Substitutions in a minibinder against an ATP-dependent endonuclease

The target is an ATP-dependent endonuclease from Intrasporangiaceae, possibly a single domain of it. The binding site combines helix surfaces with proline-rich loops and a little strand.

Target sequence: MEPPRPGAVARPVVLVEGESDAVVVRALLRDRAPGVGVTPMGGVTNLLRFLDRLGGPGPHVLALVDQGETRFATGALRRHGVRAESVEELAWHGVFVCERDLEEVLIRGLGPGTVVDTLAGMGEGAAFETFTRMPQWRGRPVADQLHRFAGSGSGRKARLAARLVERLDPGALPAPLDALVAAAAAVPLP

Starting binder, 63 residues: MTKNEKTYEAIKEIAKDPKNREKAKKLLKKFIKELVTSEDAGSQDTFRNINKAAILLAKLERQ

Folding the sequences together gives this model.
Amino acid sequence: MEPPRPGAVARPVVLVEGESDAVVVRALLRDRAPGVGVTPMGGVTNLLRFLDRLGGPGPHVLALVDQGETRFATGALRRHGVRAESVEELAWHGVFVCERDLEEVLIRGLGPGTVVDTLAGMGEGAAFETFTRMPQWRGRPVADQLHRFAGSGSGRKARLAARLVERLDPGALPAPLDALVAAAAAVPLP
Amino acid sequence: MTKNEKTYEAIKEIAKDPKNREKAKKLLKKFIKELVTSEDAGSQDTFRNINKAAILLAKLERQ
């Protein structure tokens, strides 16, 4: 068995912030880019360390980050001699940015009605109804209630994300997921 | 502008007319395949243009 060398037999990878992101991206890539791996970084602050280990930015690495995390991505790319100051320029270099975060992308992409139905199918319908009646949440747009509810409770974000990704139309993915999948499918396989 | 950038911009111009949407998709798929298999596949120019083409292709496929 030949020992692996950096970049020689390694499959391309998508770097994501955490495990709930990895669940979604793995599901999206299953059919379109099965040879591309997905690695949770354990936080976007680790992006530079991962790029260092992977030999810098290039076709072998893509990343998905939240809007509030773009400064870490621009900084990591700059440390490797790449200038990318906007969401569009980041995407040209393989870094795709979720508006707000991935949960927002999913909620807006599917619509709040579908997300409510998904929660009900998970046995979370009554809990969500109770949450929407709390004084600080009562009367707010349902999408905002869903976003906050998804981020509450142990493990709900990942479980909900896993169910939501199954409802996305693979021919009409919400941005930036559509571009990420297209770029991943275009990455050369060993 | 590099050769790859010129090619991308020409396809983008073609894609502006809705009558050419399917033609532009075909050109983008061909362009991506050529870039992926080129001897320059590891260059920053090639990588950047693959991503540009993939982004535009995704937009056209949504229509």
């Amino acid at each position: 068995m030949e020992p692996p060398r950096p970049g020689a037999v390694a499959r391309p990878v998508v770097l994501v912030e955490g495990e709930s992101d990895a669940v979604v991206v793995r599901a999206l890539l299953r059919d379109r880019a099965p040879g591309v791996g997905v690695t949770p970084m354990g936080g976007v602050t680790n992006l530079l360390r991962f790029l260092d280990r992977l030999g810098g930015p290039g076709p072998h690495v893509l990343a998905l980050v939240d809007q509030g995390e773009t400064r870490f991505a621009t900084g990591a790319l700059r440390r490797h001699g790449v200038r990318a100051e906007s969401v569009e320029e980041l995407a040209w270099h393989g870094v795709f940015v979720c508006e707000r975060d991935l949960e927002e992308v999913l909620i807006r992409g599917l619509g709040p009605g579908t997300v409510v139905d998904t929660l009900a199918g998970m046995g979370e319908g009554a809990a969500f109804e109770t949450f929407t009646r709390m004084p600080q949440w009562r009367g707010r747009p349902v999408a905002d209630q869903l976003h906050r509810f998804a981020g509450s409770g142990s493990g709900r974000k990942a479980r909900l994300a896993a169910r939501l990704v199954e409802r996305l139309d693979p021919g009409a993915l919400p941005a930036p997921l559509d571009a990420l999948v297209a770029a991943a499918a275009a990455v050369p396989l060993p | 502008m590099t050769k790859n950038e010129k090619t991308y911009e020409a396809i983008k111009e073609i894609a502006k007319d809705p009558k050419n949407r399917e033609k532009a998709k075909k050109l983008l798929k061909k362009f991506i395949k050529e870039l992926v298999t080129s001897e320059d596949a590891g260059s920053q120019d090639t990588f950047r243009n693959i991503n540009k083409a993939a982004i535009l292709l995704a937009k056209l496929e949504r229509q």

All structures and binding outcomes described here are computed, and none has been measured.

The starting binder meets the target mainly through helix 3, with some help from helix 2. Each mutant is made from, and compared with, the working design, meaning the best design so far.

Mutant 1. Val36Leu lengthens a helix 2 side chain that rests on target Pro188, and Lys52His replaces a helix 3 lysine lying against target Trp92. For this pair, predicted binding is lower. The binder can no longer be placed reliably on the target, so contacts cannot tell us which substitution is responsible. Neither is kept.

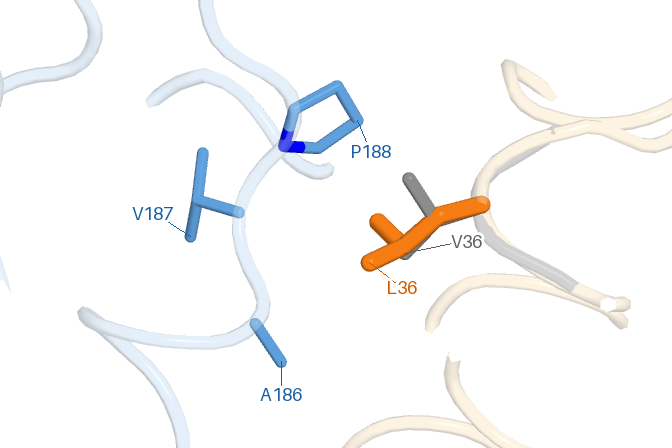
Val36Leu laid onto the earlier design's pose, with the old side chain gray, the new one orange, and target Ala186, Val187 and Pro188 blue. The close-ups each come from a single predicted structure, whose polar contacts are dashed; only those that persist from model to model count as bonds in the text.

Mutant 2. Asn51Trp replaces a helix 3 residue that touches target Trp92 and hydrogen-bonds to its backbone. Placed in the working design, it shifts predicted binding unfavorably and is dropped. No dependable arrangement of the complex emerges. The indole may be too bulky for a position so close to the target's backbone.

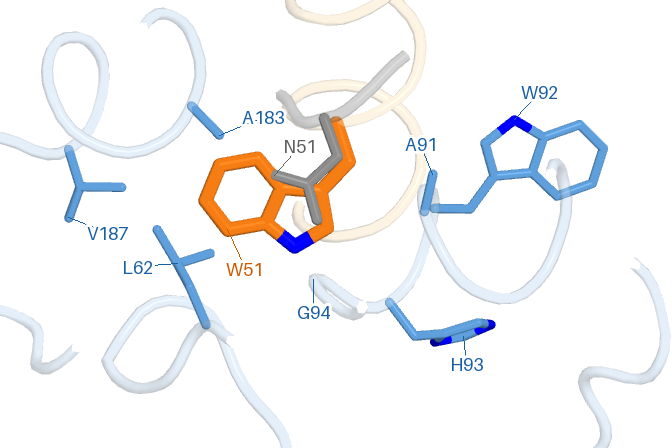
Asn51Trp with target Leu62, Ala91, Trp92 and His93.

Mutant 3. Glu61Asp shortens an acidic side chain on helix 3 that only grazes target Gly171. With this change, the modelled complex holds about as before. The aspartate finds no lasting partner, suggesting that the original contact matters little. The working design keeps Glu61.

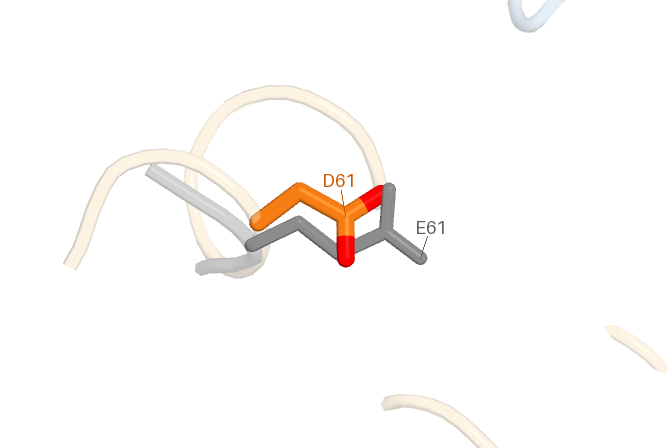
Glu61Asp, with no target residue near enough to draw.

Mutant 4. Ile32Leu moves the branch point of a helix 2 side chain that sits against target Ala186. Predicted binding is steady. Leucine only brushes Ala186, so close packing here appears dispensable. Ile32 stays.

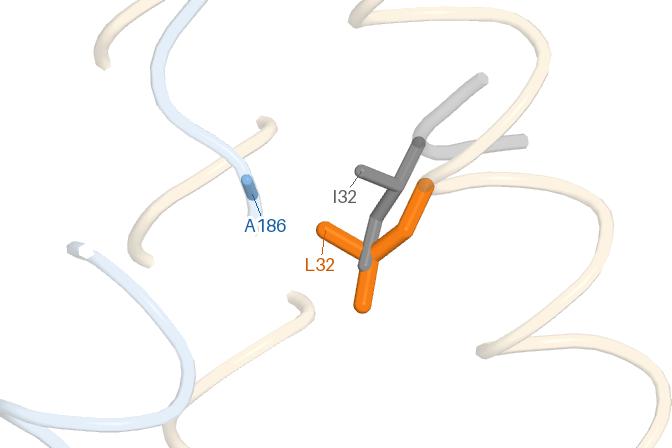
Ile32Leu beside target Ala186.

Mutant 5. Phe47Leu and Arg48Tyr alter neighbors on helix 3. The phenylalanine lies among target Gly58, Pro59, Leu62 and His93, and the arginine also meets His93. Together, the substitutions shift computed binding unfavorably and are discarded. The binder's position becomes uncertain. Leucine may cover the patch less well than an aromatic ring, although the tyrosine could also be at fault.

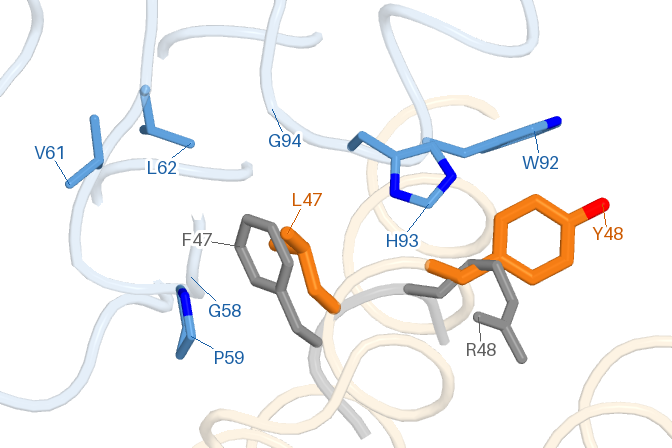
Phe47Leu and Arg48Tyr with target Gly58, Pro59, Leu62, Trp92 and His93.

Mutant 6. Lys52Trp puts a large aromatic group in place of the lysine alongside target Trp92. Owing to this substitution, the complex is predicted to weaken, and Lys52 is retained. There is no trustworthy structure to inspect, but a slim, flexible chain may fit against the target's indole more easily than a ring does. That would also agree with the histidine in mutant 1.

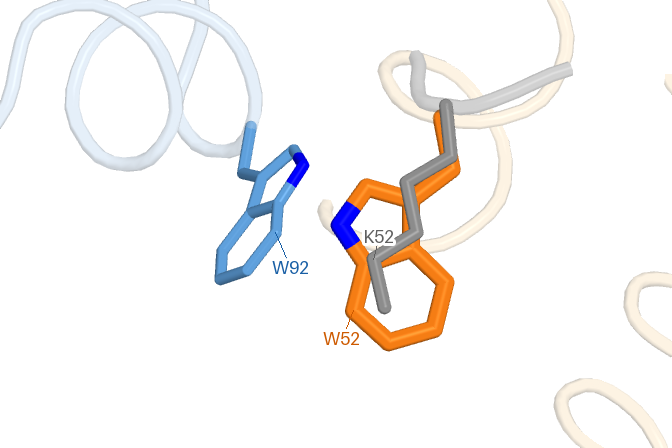
Lys52Trp beside target Trp92.

Mutant 7. Arg48Lys keeps the positive charge of a residue that leans on target His93. For this substitution, expected binding is about the same. The lysine lies against target Trp92 instead, so either long, basic side chain seems acceptable. Arg48 remains.

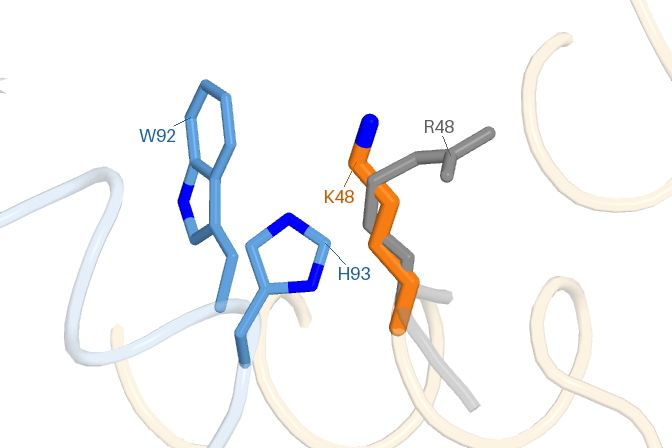
Arg48Lys with target Trp92 and His93.

Mutant 8. Val36Thr introduces a hydroxyl next to target Pro188, while Gln44Leu removes a helix 3 amide that hydrogen-bonds to the backbone of target Pro57. The pair leaves predicted binding roughly where it was and is not adopted. Threonine settles against target Ala186, and leucine makes no persistent contact. The hydrogen bond appears inessential, unless the two changes offset each other.

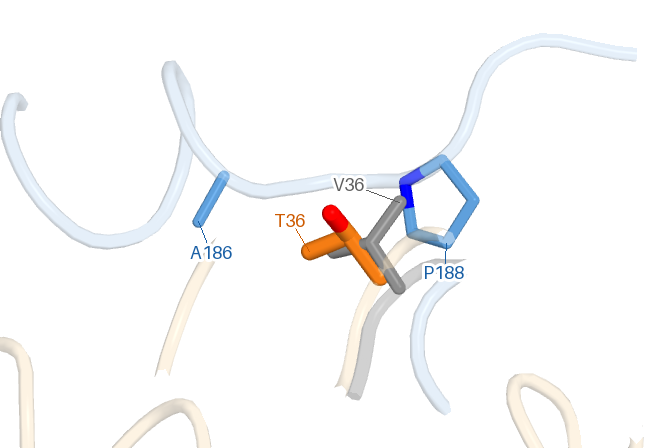
Val36Thr with target Ala186 and Pro188.

Mutant 9. Phe47Arg brings charge to the largely nonpolar patch around target Pro59 and Leu62. Arg62Asp reverses the charge of a helix 3 residue that forms a salt bridge with target Asp178. With both, the modelled complex weakens, and they are set aside. No clear binding geometry remains. Burying a charge and placing two acids together are both plausible costs, but this mutant cannot separate them.

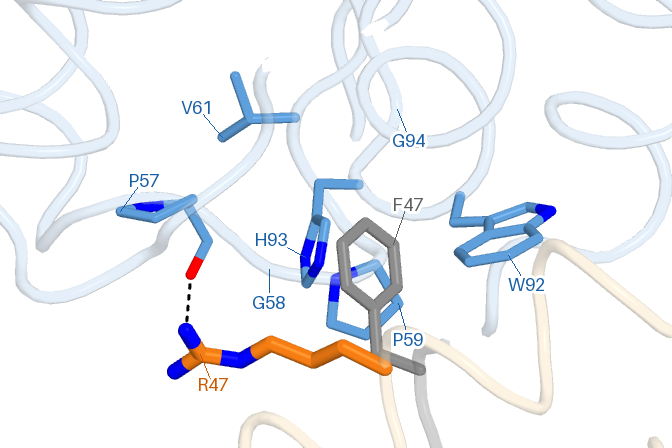
Phe47Arg with target Pro57, Gly58, Pro59 and His93.

Mutant 10. Ala58Leu enlarges a small helix 3 residue that touches target Asp178. Predicted binding is much higher, and this mutant becomes the working design. Leucine spans target Asp178 and Ala179, probably filling space that a methyl group leaves open.

The effects spread along the interface. Binder Lys59 gains a salt bridge with target Glu88, binder Ala41 meets target Pro188, and binder Phe47 reaches target Gly94. Meanwhile, binder Val36 and Ala54 ease away from target Pro188 and Ala182, respectively. Part of the gain may therefore come from the whole binder settling differently.

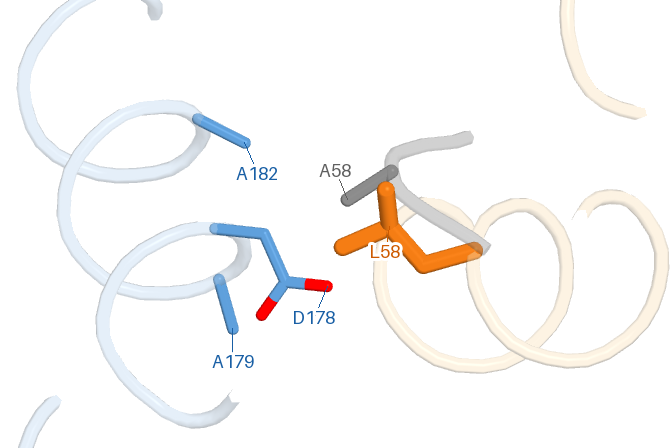
Ala58Leu with target Asp178, Ala179 and Ala182.

Mutant 11. Gly42Asp changes a loop glycine whose backbone hydrogen-bonds to that of target Gly7. Phe47Trp enlarges the ring lying among target Gly58, Pro59, Leu62, His93 and Gly94. In the working design, these substitutions shift computed binding very unfavorably, and neither is carried forward. The binder cannot be positioned with any certainty. The loop may need glycine's small size and flexibility, or the indole may not suit these particular surroundings. A paired loss does not rule out either substitution individually.

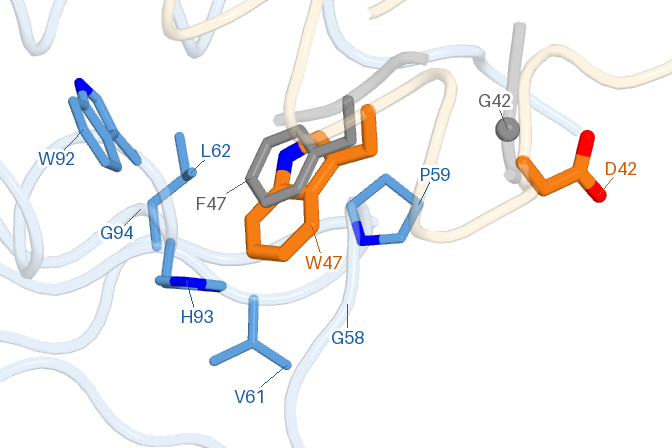
Phe47Trp and Gly42Asp with target Gly58, Pro59, Leu62 and His93.

Mutant 12. Asn51Val removes the amide bonded to the backbone of target Trp92, and Ala54Val enlarges a helix 3 residue that skims target Ala182. Owing to the pair, the complex is predicted to strengthen, and both join the working design. Val51 nestles against target Trp92 and Phe96, while Val54 still makes only light contact with Ala182. Binder Phe47 trades target Gly58, His93 and Gly94 for Ala183 and Val187. Compact nonpolar packing at binder position 51 may outweigh the lost hydrogen bond, though neither valine is tested alone here.

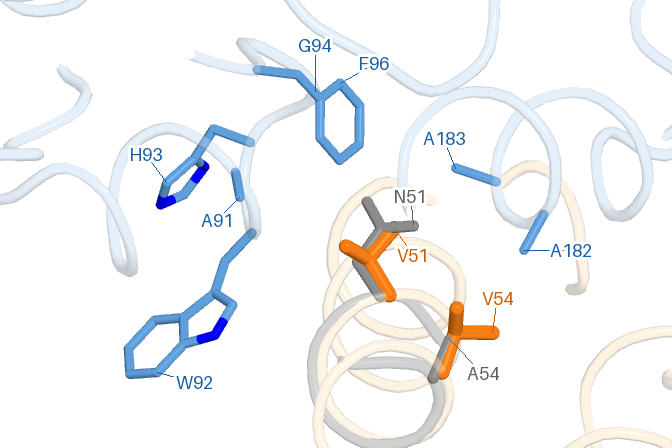
Asn51Val and Ala54Val with target Trp92, Phe96, Ala182 and Ala183.

Mutant 13. Gln44Met replaces the glutamine that bonds to the backbone of target Pro57 and touches Gly58. Phe47Trp enlarges the ring that now sits among target Pro59, Leu62, Ala183 and Val187. For this pair, predicted binding is higher, and both are carried forward. Methionine only skirts target Pro57, Gly58 and His93, whereas tryptophan bridges two target loops, at Gly58 and Pro59 and at Val187 and Pro188. Binder Val36 regains target Pro188, binder Arg62 adds a hydrogen bond to the backbone of target Leu173, and binder Val51 loses target Phe96.

Aromatic faces pack well against proline rings, which may explain the gain, although methionine could contribute. The contrast with mutant 11 could reflect the retained Gly42, the new valines or the methionine.

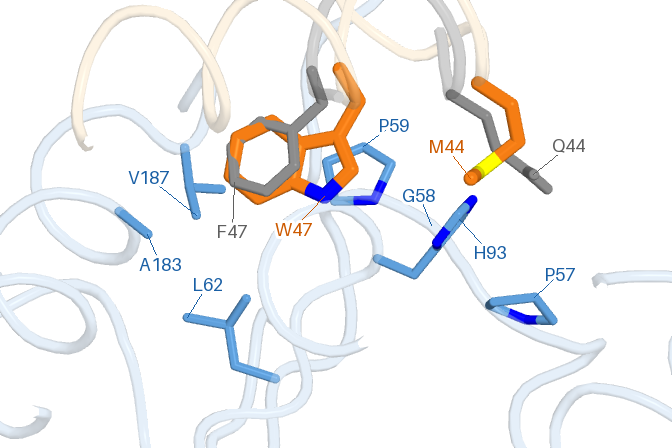
Phe47Trp and Gln44Met with target Pro57, Gly58, Pro59 and Val187.

Mutant 14. Gly42Tyr adds a large ring to the loop where it lightly touches target Gly7 and Pro59. Val54Ala trims a side chain that now rests on target Ala182. Together they shift predicted binding sharply downward and are rejected. Tyrosine contacts target Pro59 and Pro188 and hydrogen-bonds to the latter's backbone, and binder Trp47 gains target Ala183, but alanine scarcely reaches Ala182. The added contacts do not explain the loss. Loop strain or looser packing at binder position 54 might.

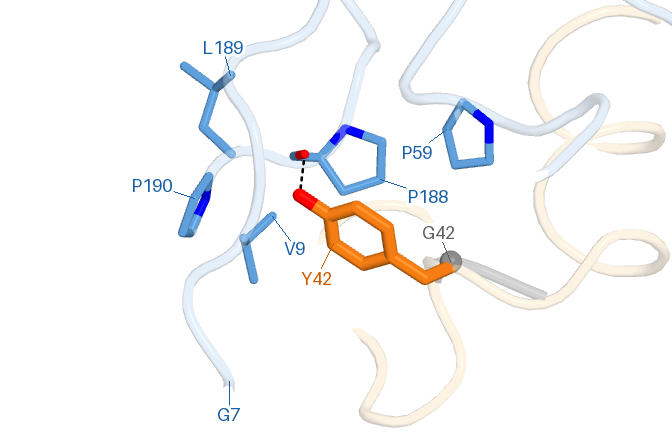
Gly42Tyr with target Gly7, Pro59, Pro188 and Leu189.

Mutant 15. Val36Leu lengthens the residue lying against target Ala186 and Pro188, and Gly42Glu puts an acid in the loop near target Gly7 and Pro59. With these changes, the modelled complex weakens greatly, so the working design stands. Leucine keeps only Ala186, and glutamate just reaches target Leu189. Binder Trp47 loses target Gly58, binder Arg48 loses target Trp92, and binder Arg62 loses its hydrogen bond to target Leu173. Such scattered losses suggest that one or both substitutions nudge the binder out of place.

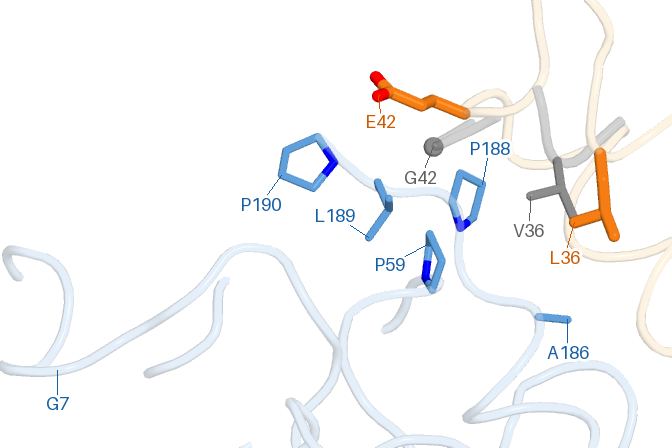
Val36Leu and Gly42Glu with target Gly7, Pro59, Ala186, Pro188 and Leu189.

Mutant 16. Trp47Asn removes the ring between target Pro59 and Pro188. Arg62Val removes the side chain that pairs with target Asp178 and bonds to the backbone of Leu173. Predicted binding is far lower, and neither is kept. No reliable placement is found, plausibly because anchors near both ends of helix 3 disappear at once.

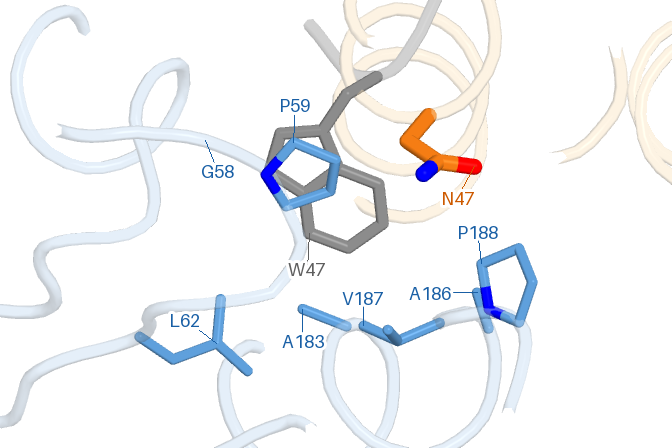
Trp47Asn with target Gly58, Pro59, Val187 and Pro188.

The best design overall is mutant 13, which carries Gln44Met, Phe47Trp, Asn51Val, Ala54Val and Ala58Leu. Its predicted binding is far better than that of the starting binder, and its interface is modelled with confidence.

Final sequence: MTKNEKTYEAIKEIAKDPKNREKAKKLLKKFIKELVTSEDAGSMDTWRNIVKAVILLLKLERQ

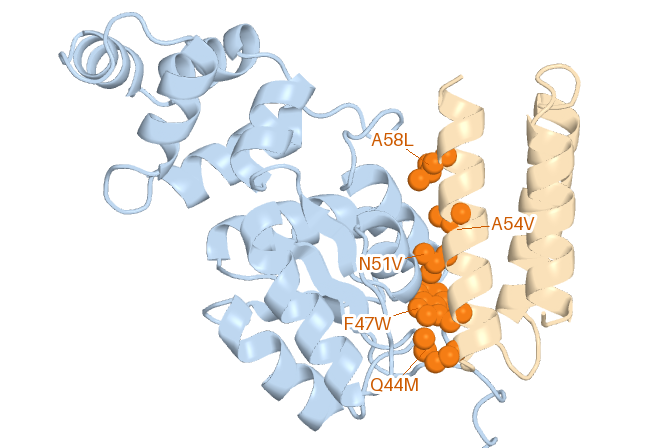
The whole final complex, with the target pale blue, the binder pale orange and the side chains that differ from the start as orange spheres.

Against this target, the predictions favor a helix 3 with a nonpolar face and basic residues at its end. The clearest single gain comes from leucine at binder position 58, against target Asp178 and Ala179. Paired substitutions support a large aromatic at position 47, between target Pro59 and Pro188, and compact valines at 51 and 54, against target Trp92 and Ala182. The favored design keeps long, basic side chains at 48 and 52 beside target Trp92, and at 59 and 62 opposite target Glu88 and Asp178. Binder Val36 and Ala41 cover target Pro188, while binder positions 32, 44 and 61 appear more tolerant.

The predictions disfavor tryptophan at binder positions 51 and 52. They also argue against replacing binder Gly42, putting leucine at 36, losing the aromatic ring at 47 or removing Arg62, although each of these changes is seen only alongside another substitution.